The binder covers a surface made mostly of β-strands and their adjoining loops, with a helix at one edge, where hydrophobic side chains lie among charged ones. This surface belongs to a MarR family transcriptional regulator from Burkholderiaceae, and the binder is an antibody Fv.

Target sequence: MSLYHENFVWPLDMPGLKKLVLCYVAREARLQSSEAELTIREIAFRCGVSDSAVRTYLKELEQDGHITRLVGPGKTVVYRVNLGEAACSA

Starting design: VH: QVQLVQSGAEVKKPGSSVKVSCKASGYTFTDYDMEWVRQAPGQGLEWMGIIDPQDGDTDYNQRFKGRVTITADESTSTAYMELSSLRSEDTAVYYCARVNSDLSNALDLWGQGTLVTVSS VL: DIVMTQTPLSLSVTPGQPASISCRSSQSLESPLLKDTLHWYLQKPGQSPQLLIYEVSKRASGVPDRFSGSGSGTDFTLKISRVEAEDVGVYYCMQTLREPMTFGQGTKLEIK

Computed backbone of the complex, before any changes:
Amino acid sequence: MSLYHENFVWPLDMPGLKKLVLCYVAREARLQSSEAELTIREIAFRCGVSDSAVRTYLKELEQDGHITRLVGPGKTVVYRVNLGEAACSA
Amino acid sequence: QVQLVQSGAEVKKPGSSVKVSCKASGYTFTDYDMEWVRQAPGQGLEWMGIIDPQDGDTDYNQRFKGRVTITADESTSTAYMELSSLRSEDTAVYYCARVNSDLSNALDLWGQGTLVTVSS
Amino acid sequence: DIVMTQTPLSLSVTPGQPASISCRSSQSLESPLLKDTLHWYLQKPGQSPQLLIYEVSKRASGVPDRFSGSGSGTDFTLKISRVEAEDVGVYYCMQTLREPMTFGQGTKLEIK
Repeated sequence: MSLYHENFVWPLDMPGLKKLVLCYVAREARLQSSEAELTIREIAFRCGVSDSAVRTYLKELEQDGHITRLVGPGKTVVYRVNLGEAACSA
Repeated sequence: QVQLVQSGAEVKKPGSSVKVSCKASGYTFTDYDMEWVRQAPGQGLEWMGIIDPQDGDTDYNQRFKGRVTITADESTSTAYMELSSLRSEDTAVYYCARVNSDLSNALDLWGQGTLVTVSS
Repeated sequence: DIVMTQTPLSLSVTPGQPASISCRSSQSLESPLLKDTLHWYLQKPGQSPQLLIYEVSKRASGVPDRFSGSGSGTDFTLKISRVEAEDVGVYYCMQTLREPMTFGQGTKLEIK
């Protein structure tokens, strides 16, 4: 988990629950890889929102360029966080 | 034996729809996601979408703009792909393929293909 | 979308000679959590594609050891150490890192 990525979320201008979802994903991302392996259920539980709201927010966050959805095994998804200096990745 | 068997070839007119079936046998249908891939004559492979047959969850290639609907019937171990508003450029062989998550989502089993010809 | 570019698009090889096919992705396929999301398929004439190499370098069941894969990042290679008549067909690379899944254009291997 990484407070580094989370610190870049707070100054963004977006609705509160969408920001909360991004904060959680950013916090769970590993510092070196900027990647977090998460499920919709886990995000929904941690953020106190429905599974469908999480799906909507994640889609919007990807459209806005803040995260990139990568395909994980089974029902898991890996999110690459595009926050911080030059998105930390090449 | 482990196999995917698809429905037979179809000839369709522009503007109509086609629904291709893919019956799985020899393995537990709900343990693997199913993808659909098409190949226009003399061309390469194009990913159309995926379904998790356990809960019906799908993702589609946006290139098809909602013309594709993928479904699964657990009771018959059969996946379906429906393509609507057919155009001549939709003439292709359509494949179903099993996704193996233990092989990093490689497609380890393919159907025999279904030729769909769209002509006036 | 991640674009996969294969070179060459066509290749004609004398039996017993080696062959090499390159696949380049428009974005890095590196992921610490999702390693080796690059696969190779062979489509023999008149057949469906079949899995040849998965996870960059691992041979699928029944694939002879004259086939090998290597690479990382954006650059991947399939090698056939000694081409045989049964190797004729079209070879495709595929990335499974990000939707939509994408294939290279294909490389047609023929015997001279």

Every structure and binding outcome here is predicted, and none is measured. Binder residues carry H: for the heavy chain or L: for the light chain, while target residues have no prefix. Numbering is sequential along each chain and follows no antibody scheme. Each step edits the running best and is compared with it.

## Step 1: L:R98D

What happens when a positive charge in CDR-L3 is reversed? With L:R98D, predicted affinity falls. L:Arg98 forms a salt bridge with Glu62 and rests against Thr68 and Leu70. The variant has no reliable pose, but a short, acidic aspartate may be repelled by Glu62. The starting design stays.

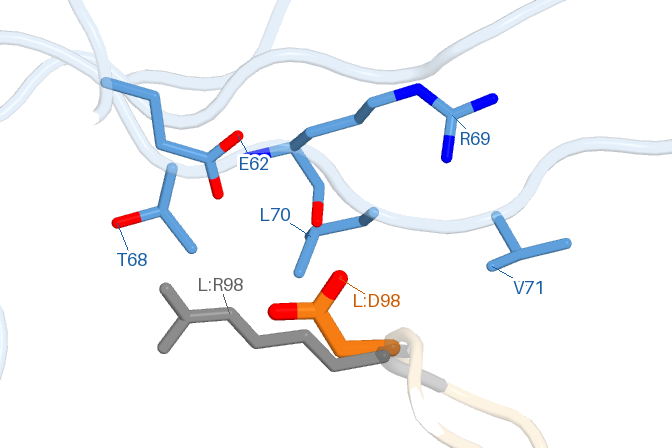
L:R98D laid onto the earlier pose near Glu62, Thr68 and Leu70, with the old side chain gray, the new one orange and target residues blue. These views use one predicted model apiece and draw its polar contacts as dashes; some don't hold up in repeat predictions, and the text doesn't count them.

## Step 2: L:R98Q

How does a neutral residue fare there? L:R98Q leaves predicted binding essentially unchanged, and is not kept. Its pose is uncertain, but glutamine cannot form a salt bridge, so losing the positive charge seems to matter less than introducing a negative one.

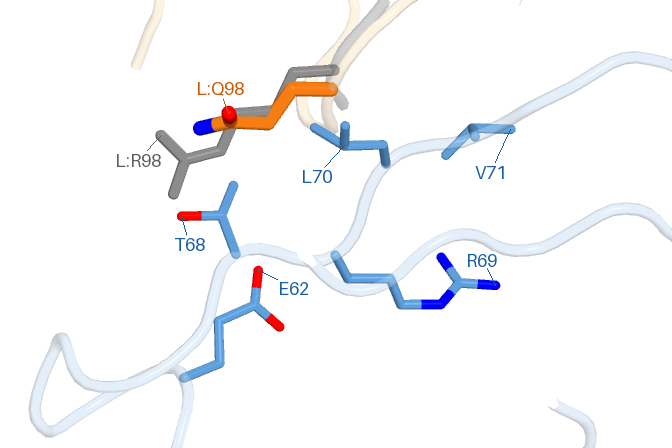
L:R98Q beside Glu62, Thr68 and Leu70.

## Step 3: H:D33K

What does swapping an acid for a base do in CDR-H1? With H:D33K, predicted affinity rises sharply. The aspartate has no consistent target contact, whereas H:Lys33 lies against Gly74 and hydrogen-bonds to its backbone. Lysine's length probably brings a donor within reach of this loop. This variant becomes the running best.

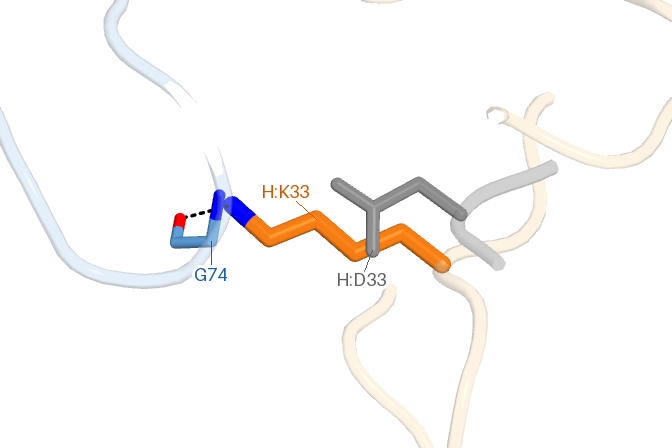
H:D33K beside Gly74.

## Step 4: L:E99D

Can one acid stand in for another? L:E99D ranks far worse and is dropped. L:Glu99 pairs with the charge of Arg69 and touches Val71. The variant cannot be placed with confidence, but aspartate, one methylene shorter, may struggle to reach either partner.

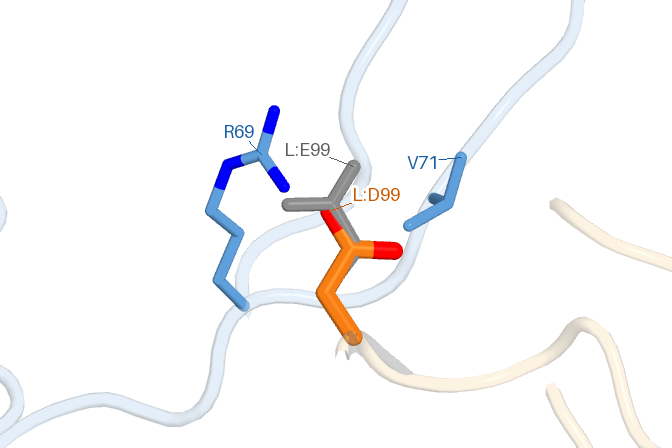
L:E99D laid onto the earlier pose near Arg69 and Val71.

## Step 5: L:E30Q and L:S31I

What follows from editing neighbouring polar residues in CDR-L1? Together, L:E30Q and L:S31I are predicted to be highly damaging. In the running best, L:Glu30 has a backbone hydrogen bond with Arg80, and L:Ser31 hydrogen-bonds to Glu35. Trading serine's hydroxyl for a bulky hydrocarbon could be the cause, though no dependable pose emerges and neither edit is tested alone.

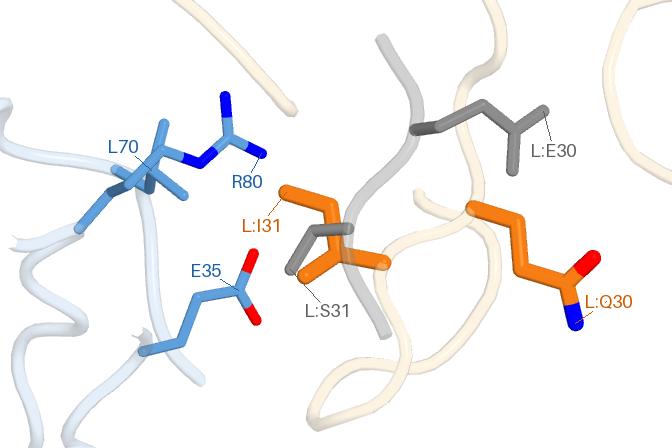
L:E30Q and L:S31I with Glu35, Leu70 and Arg80.

## Step 6: L:L34S and L:E99S

How does serine serve in place of two longer side chains? With L:L34S and L:E99S, predicted binding is greatly reduced. L:Leu34 sits against Leu70, Gly72 and Val78, and L:Glu99 bridges to Arg69. The serines presumably give up both hydrophobic packing and a charge pair, but the pose is uncertain and their effects cannot be separated.

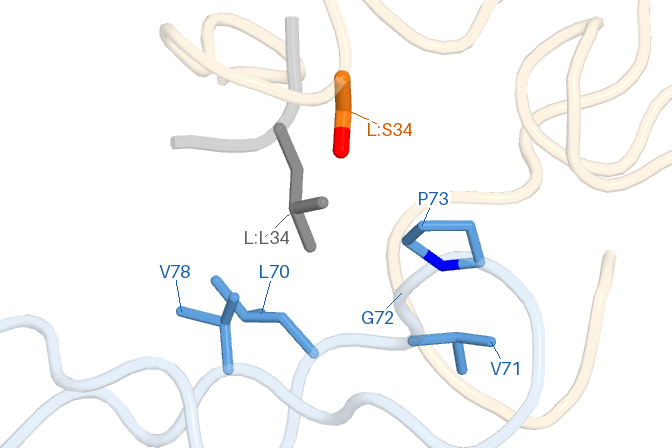
L:L34S laid onto the earlier pose near Leu70, Gly72 and Val78.

## Step 7: H:D55W and L:L34V

What if one side chain grows while another shrinks? The design with H:D55W and L:L34V is expected to be a much weaker binder. Tryptophan cannot keep the salt bridge from H:Asp55 to Lys75, and valine has less reach than leucine toward Leu70 and Val78. Either could be responsible, and there is no reliable structure to consult.

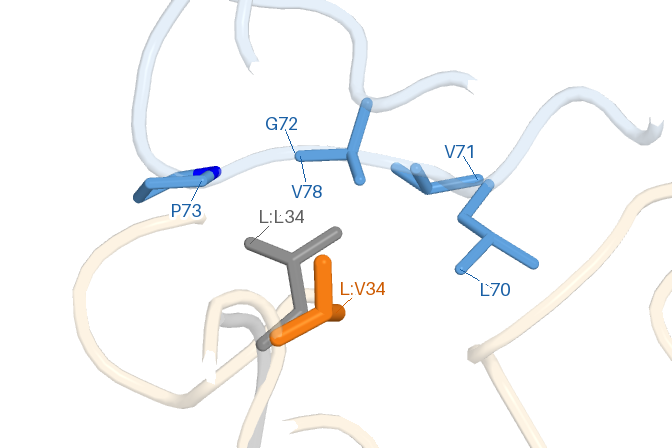
L:L34V facing Leu70, Gly72 and Val78.

## Step 8: L:L34M

Is a hydrophobic residue of similar size interchangeable with this leucine? L:L34M alone makes predicted affinity fall steeply. The new contacts are uncertain, but the result suggests that the patch formed by Leu70, Gly72 and Val78 needs leucine's branched shape as well as its hydrophobicity.

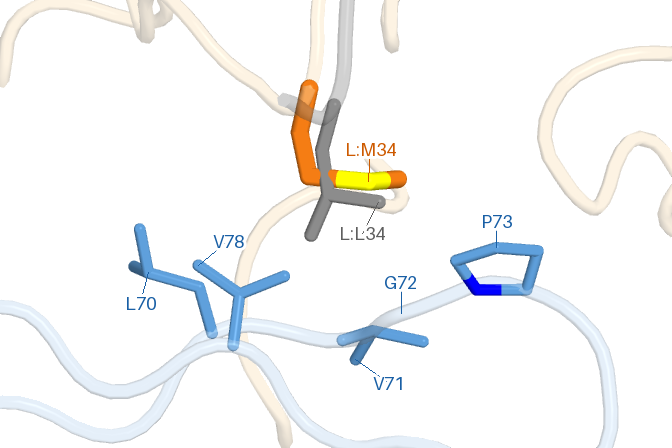
L:L34M facing Leu70, Gly72 and Val78.

## Step 9: L:L33I and L:R98Q

What comes of pairing a leucine isomer with the earlier glutamine? L:L33I with L:R98Q is predicted to be tolerated, ranking about level. L:Ile33 keeps leucine's contacts with Glu35 and Val78 and adds Arg30. L:Gln98 retains Thr68 but loses Glu62 and Leu70, again suggesting that this salt bridge is dispensable. The running best still carries only H:D33K.

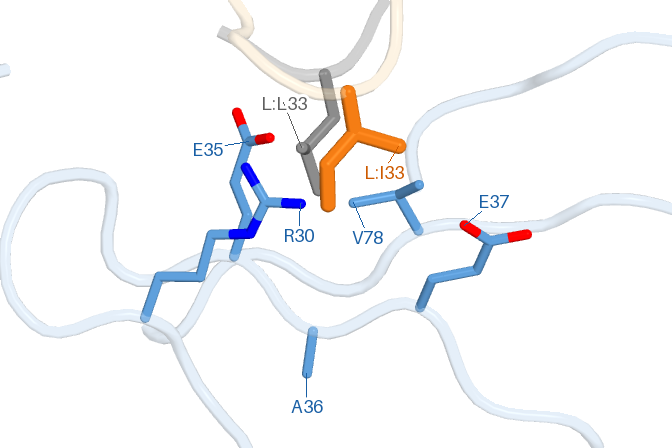
L:L33I near Arg30, Glu35 and Val78.

## Step 10: L:L33M

How does an unbranched side chain do in place of L:Leu33? With L:L33M, predicted binding is improved. Where leucine touches Glu35 and Val78 in the running best, methionine also reaches Arg30, Ala36 and Glu37. Its flexible chain probably follows the strand more closely, lying along the carbon portions of the charged residues. The edit is carried forward.

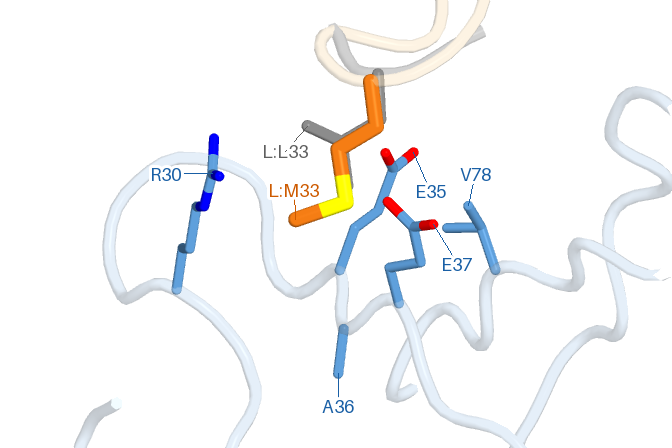
L:L33M with Arg30, Glu35, Ala36, Glu37 and Val78.

## Step 11: L:L34H

What does a ring do in place of L:Leu34? L:L34H ranks far worse. No trustworthy pose results, but a flat, polar imidazole is plausibly a poor match for Leu70 and Val78. That agrees with a need for leucine's particular shape and chemistry.

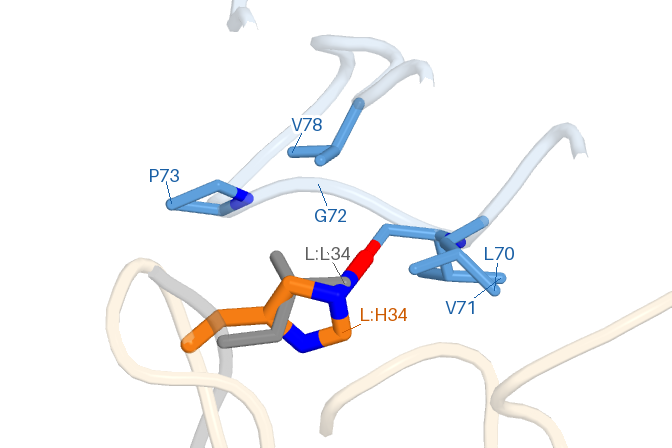
L:L34H facing Leu70, Gly72 and Val78.

## Step 12: H:S101T and L:P32L

What is the effect of extra bulk in CDR-H3 and CDR-L1? With H:S101T and L:P32L, predicted binding is sharply reduced. H:Ser101 rests on Pro73, and L:Pro32 on Ser33. Threonine's added methyl might crowd its partner, or leucine might unsettle CDR-L1, but paired edits and an uncertain pose leave the cause open.

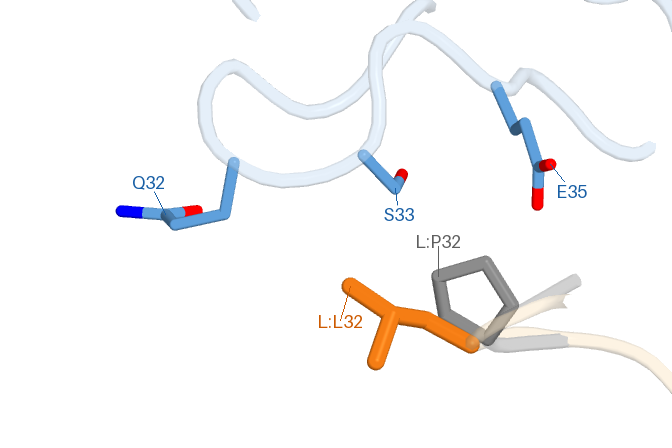
L:P32L near Gln32, Ser33 and Glu35.

## Step 13: L:T96V

Does exchanging a hydroxyl for a methyl matter in CDR-L3? Predicted binding is about unchanged by L:T96V, which is not kept. Threonine and valine have similar shapes and both only graze Val71, so there is probably little to gain or lose by the exchange.

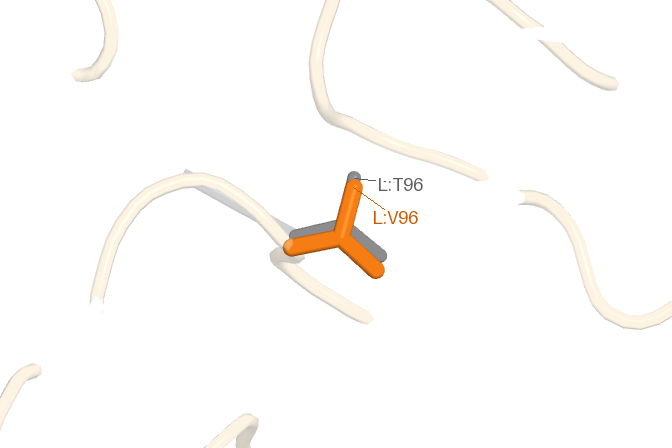
L:T96V, with no target residue near enough to be drawn.

## Step 14: H:K33W

How does a large aromatic residue compare with the lysine in CDR-H1? H:K33W is predicted to be severely damaging. Tryptophan lies against Gly74 and also Lys75, but lacks lysine's hydrogen bond to the Gly74 backbone. Aspartate lacks it too, so that bond appears to be worth more than added packing. Lysine stays.

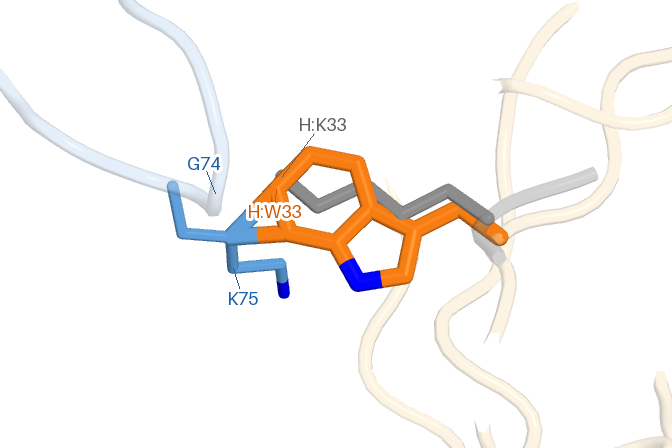
H:K33W beside Gly74 and Lys75.

## Step 15: H:D59R and L:P32E

What happens when charges change on both chains? H:D59R with L:P32E is predicted to be advantageous, and both edits join the running best. Where proline only touches Ser33, L:Glu32 also hydrogen-bonds to it, forms a salt bridge with Arg30 and gains a backbone hydrogen bond with Glu35, despite that residue's like charge.

H:Asp59 pairs with Arg69 in the starting design but has no stable contact by this point. H:Arg59 lies against Arg69, bringing positive charges together. The bonds around L:Glu32 are a plausible source of the gain, but neither edit is isolated.

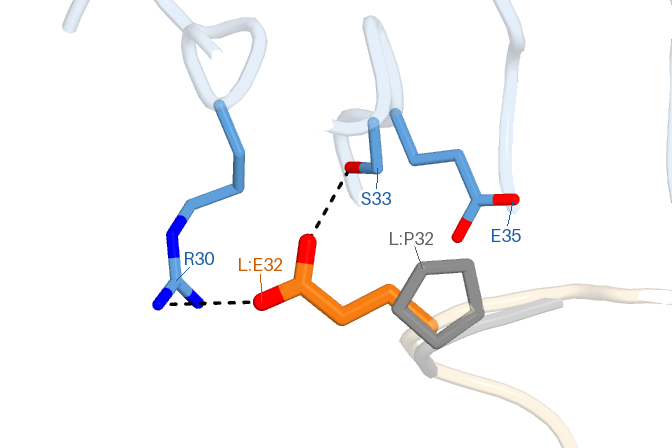
L:P32E with Arg30, Ser33 and Glu35.

## Step 16: L:M33V and L:E99L

How do branched hydrophobic residues fare at these two light-chain positions? With L:M33V and L:E99L, the design is expected to be a far weaker binder, and both are dropped. Valine probably cannot span the surface that methionine covers, and leucine cannot form the salt bridge to Arg69. The pose is unreliable, and either loss could contribute.

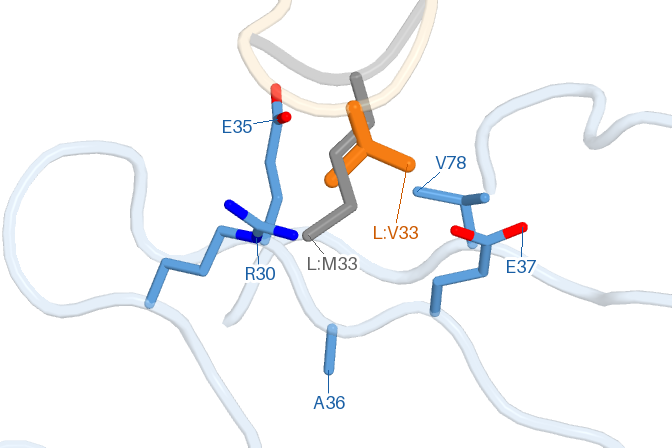
L:M33V near Arg30, Glu35, Glu37 and Val78.

## The overall best design

The best design comes from step 15 and carries H:D33K, H:D59R, L:P32E and L:L33M. It ranks far better than the start, and its interface is predicted with confidence.

Final design: VH: QVQLVQSGAEVKKPGSSVKVSCKASGYTFTDYKMEWVRQAPGQGLEWMGIIDPQDGDTRYNQRFKGRVTITADESTSTAYMELSSLRSEDTAVYYCARVNSDLSNALDLWGQGTLVTVSS VL: DIVMTQTPLSLSVTPGQPASISCRSSQSLESEMLKDTLHWYLQKPGQSPQLLIYEVSKRASGVPDRFSGSGSGTDFTLKISRVEAEDVGVYYCMQTLREPMTFGQGTKLEIK

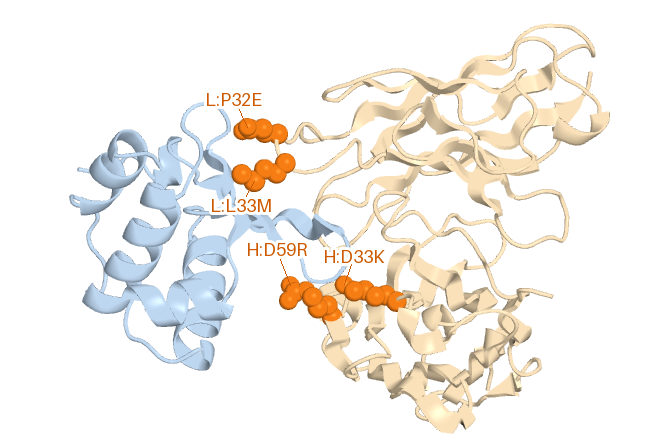
The whole final complex, with the target pale blue, the binder pale orange and side chains that differ from the start as orange spheres.

## What this target wants

The predictions favor closely fitted hydrophobic side chains on the strands: L:Leu34 against Leu70, Gly72 and Val78, and the flexible L:Met33 along Glu35 to Glu37. Around them, they favor polar residues with enough reach, namely H:Lys33 for the Gly74 backbone and L:Glu99 for Arg69. L:Glu32 and H:Arg59 are favored as a pair.

The modelled interface also keeps H:Asp52 and H:Asp55 at Lys75, L:Ser31 at Glu35, H:Ser101 on Pro73 and a backbone pairing of L:Leu97 with Val71, although none of these is tested alone. L:Arg98 tolerates glutamine, and L:Thr96 tolerates valine.

The predictions argue against replacing L:Leu34, shortening L:Glu99, putting aspartate in place of L:Arg98 or trading the hydrogen bond of H:Lys33 for aromatic bulk. Removing the charge of L:Glu99 also looks risky, though it is tried only alongside other edits.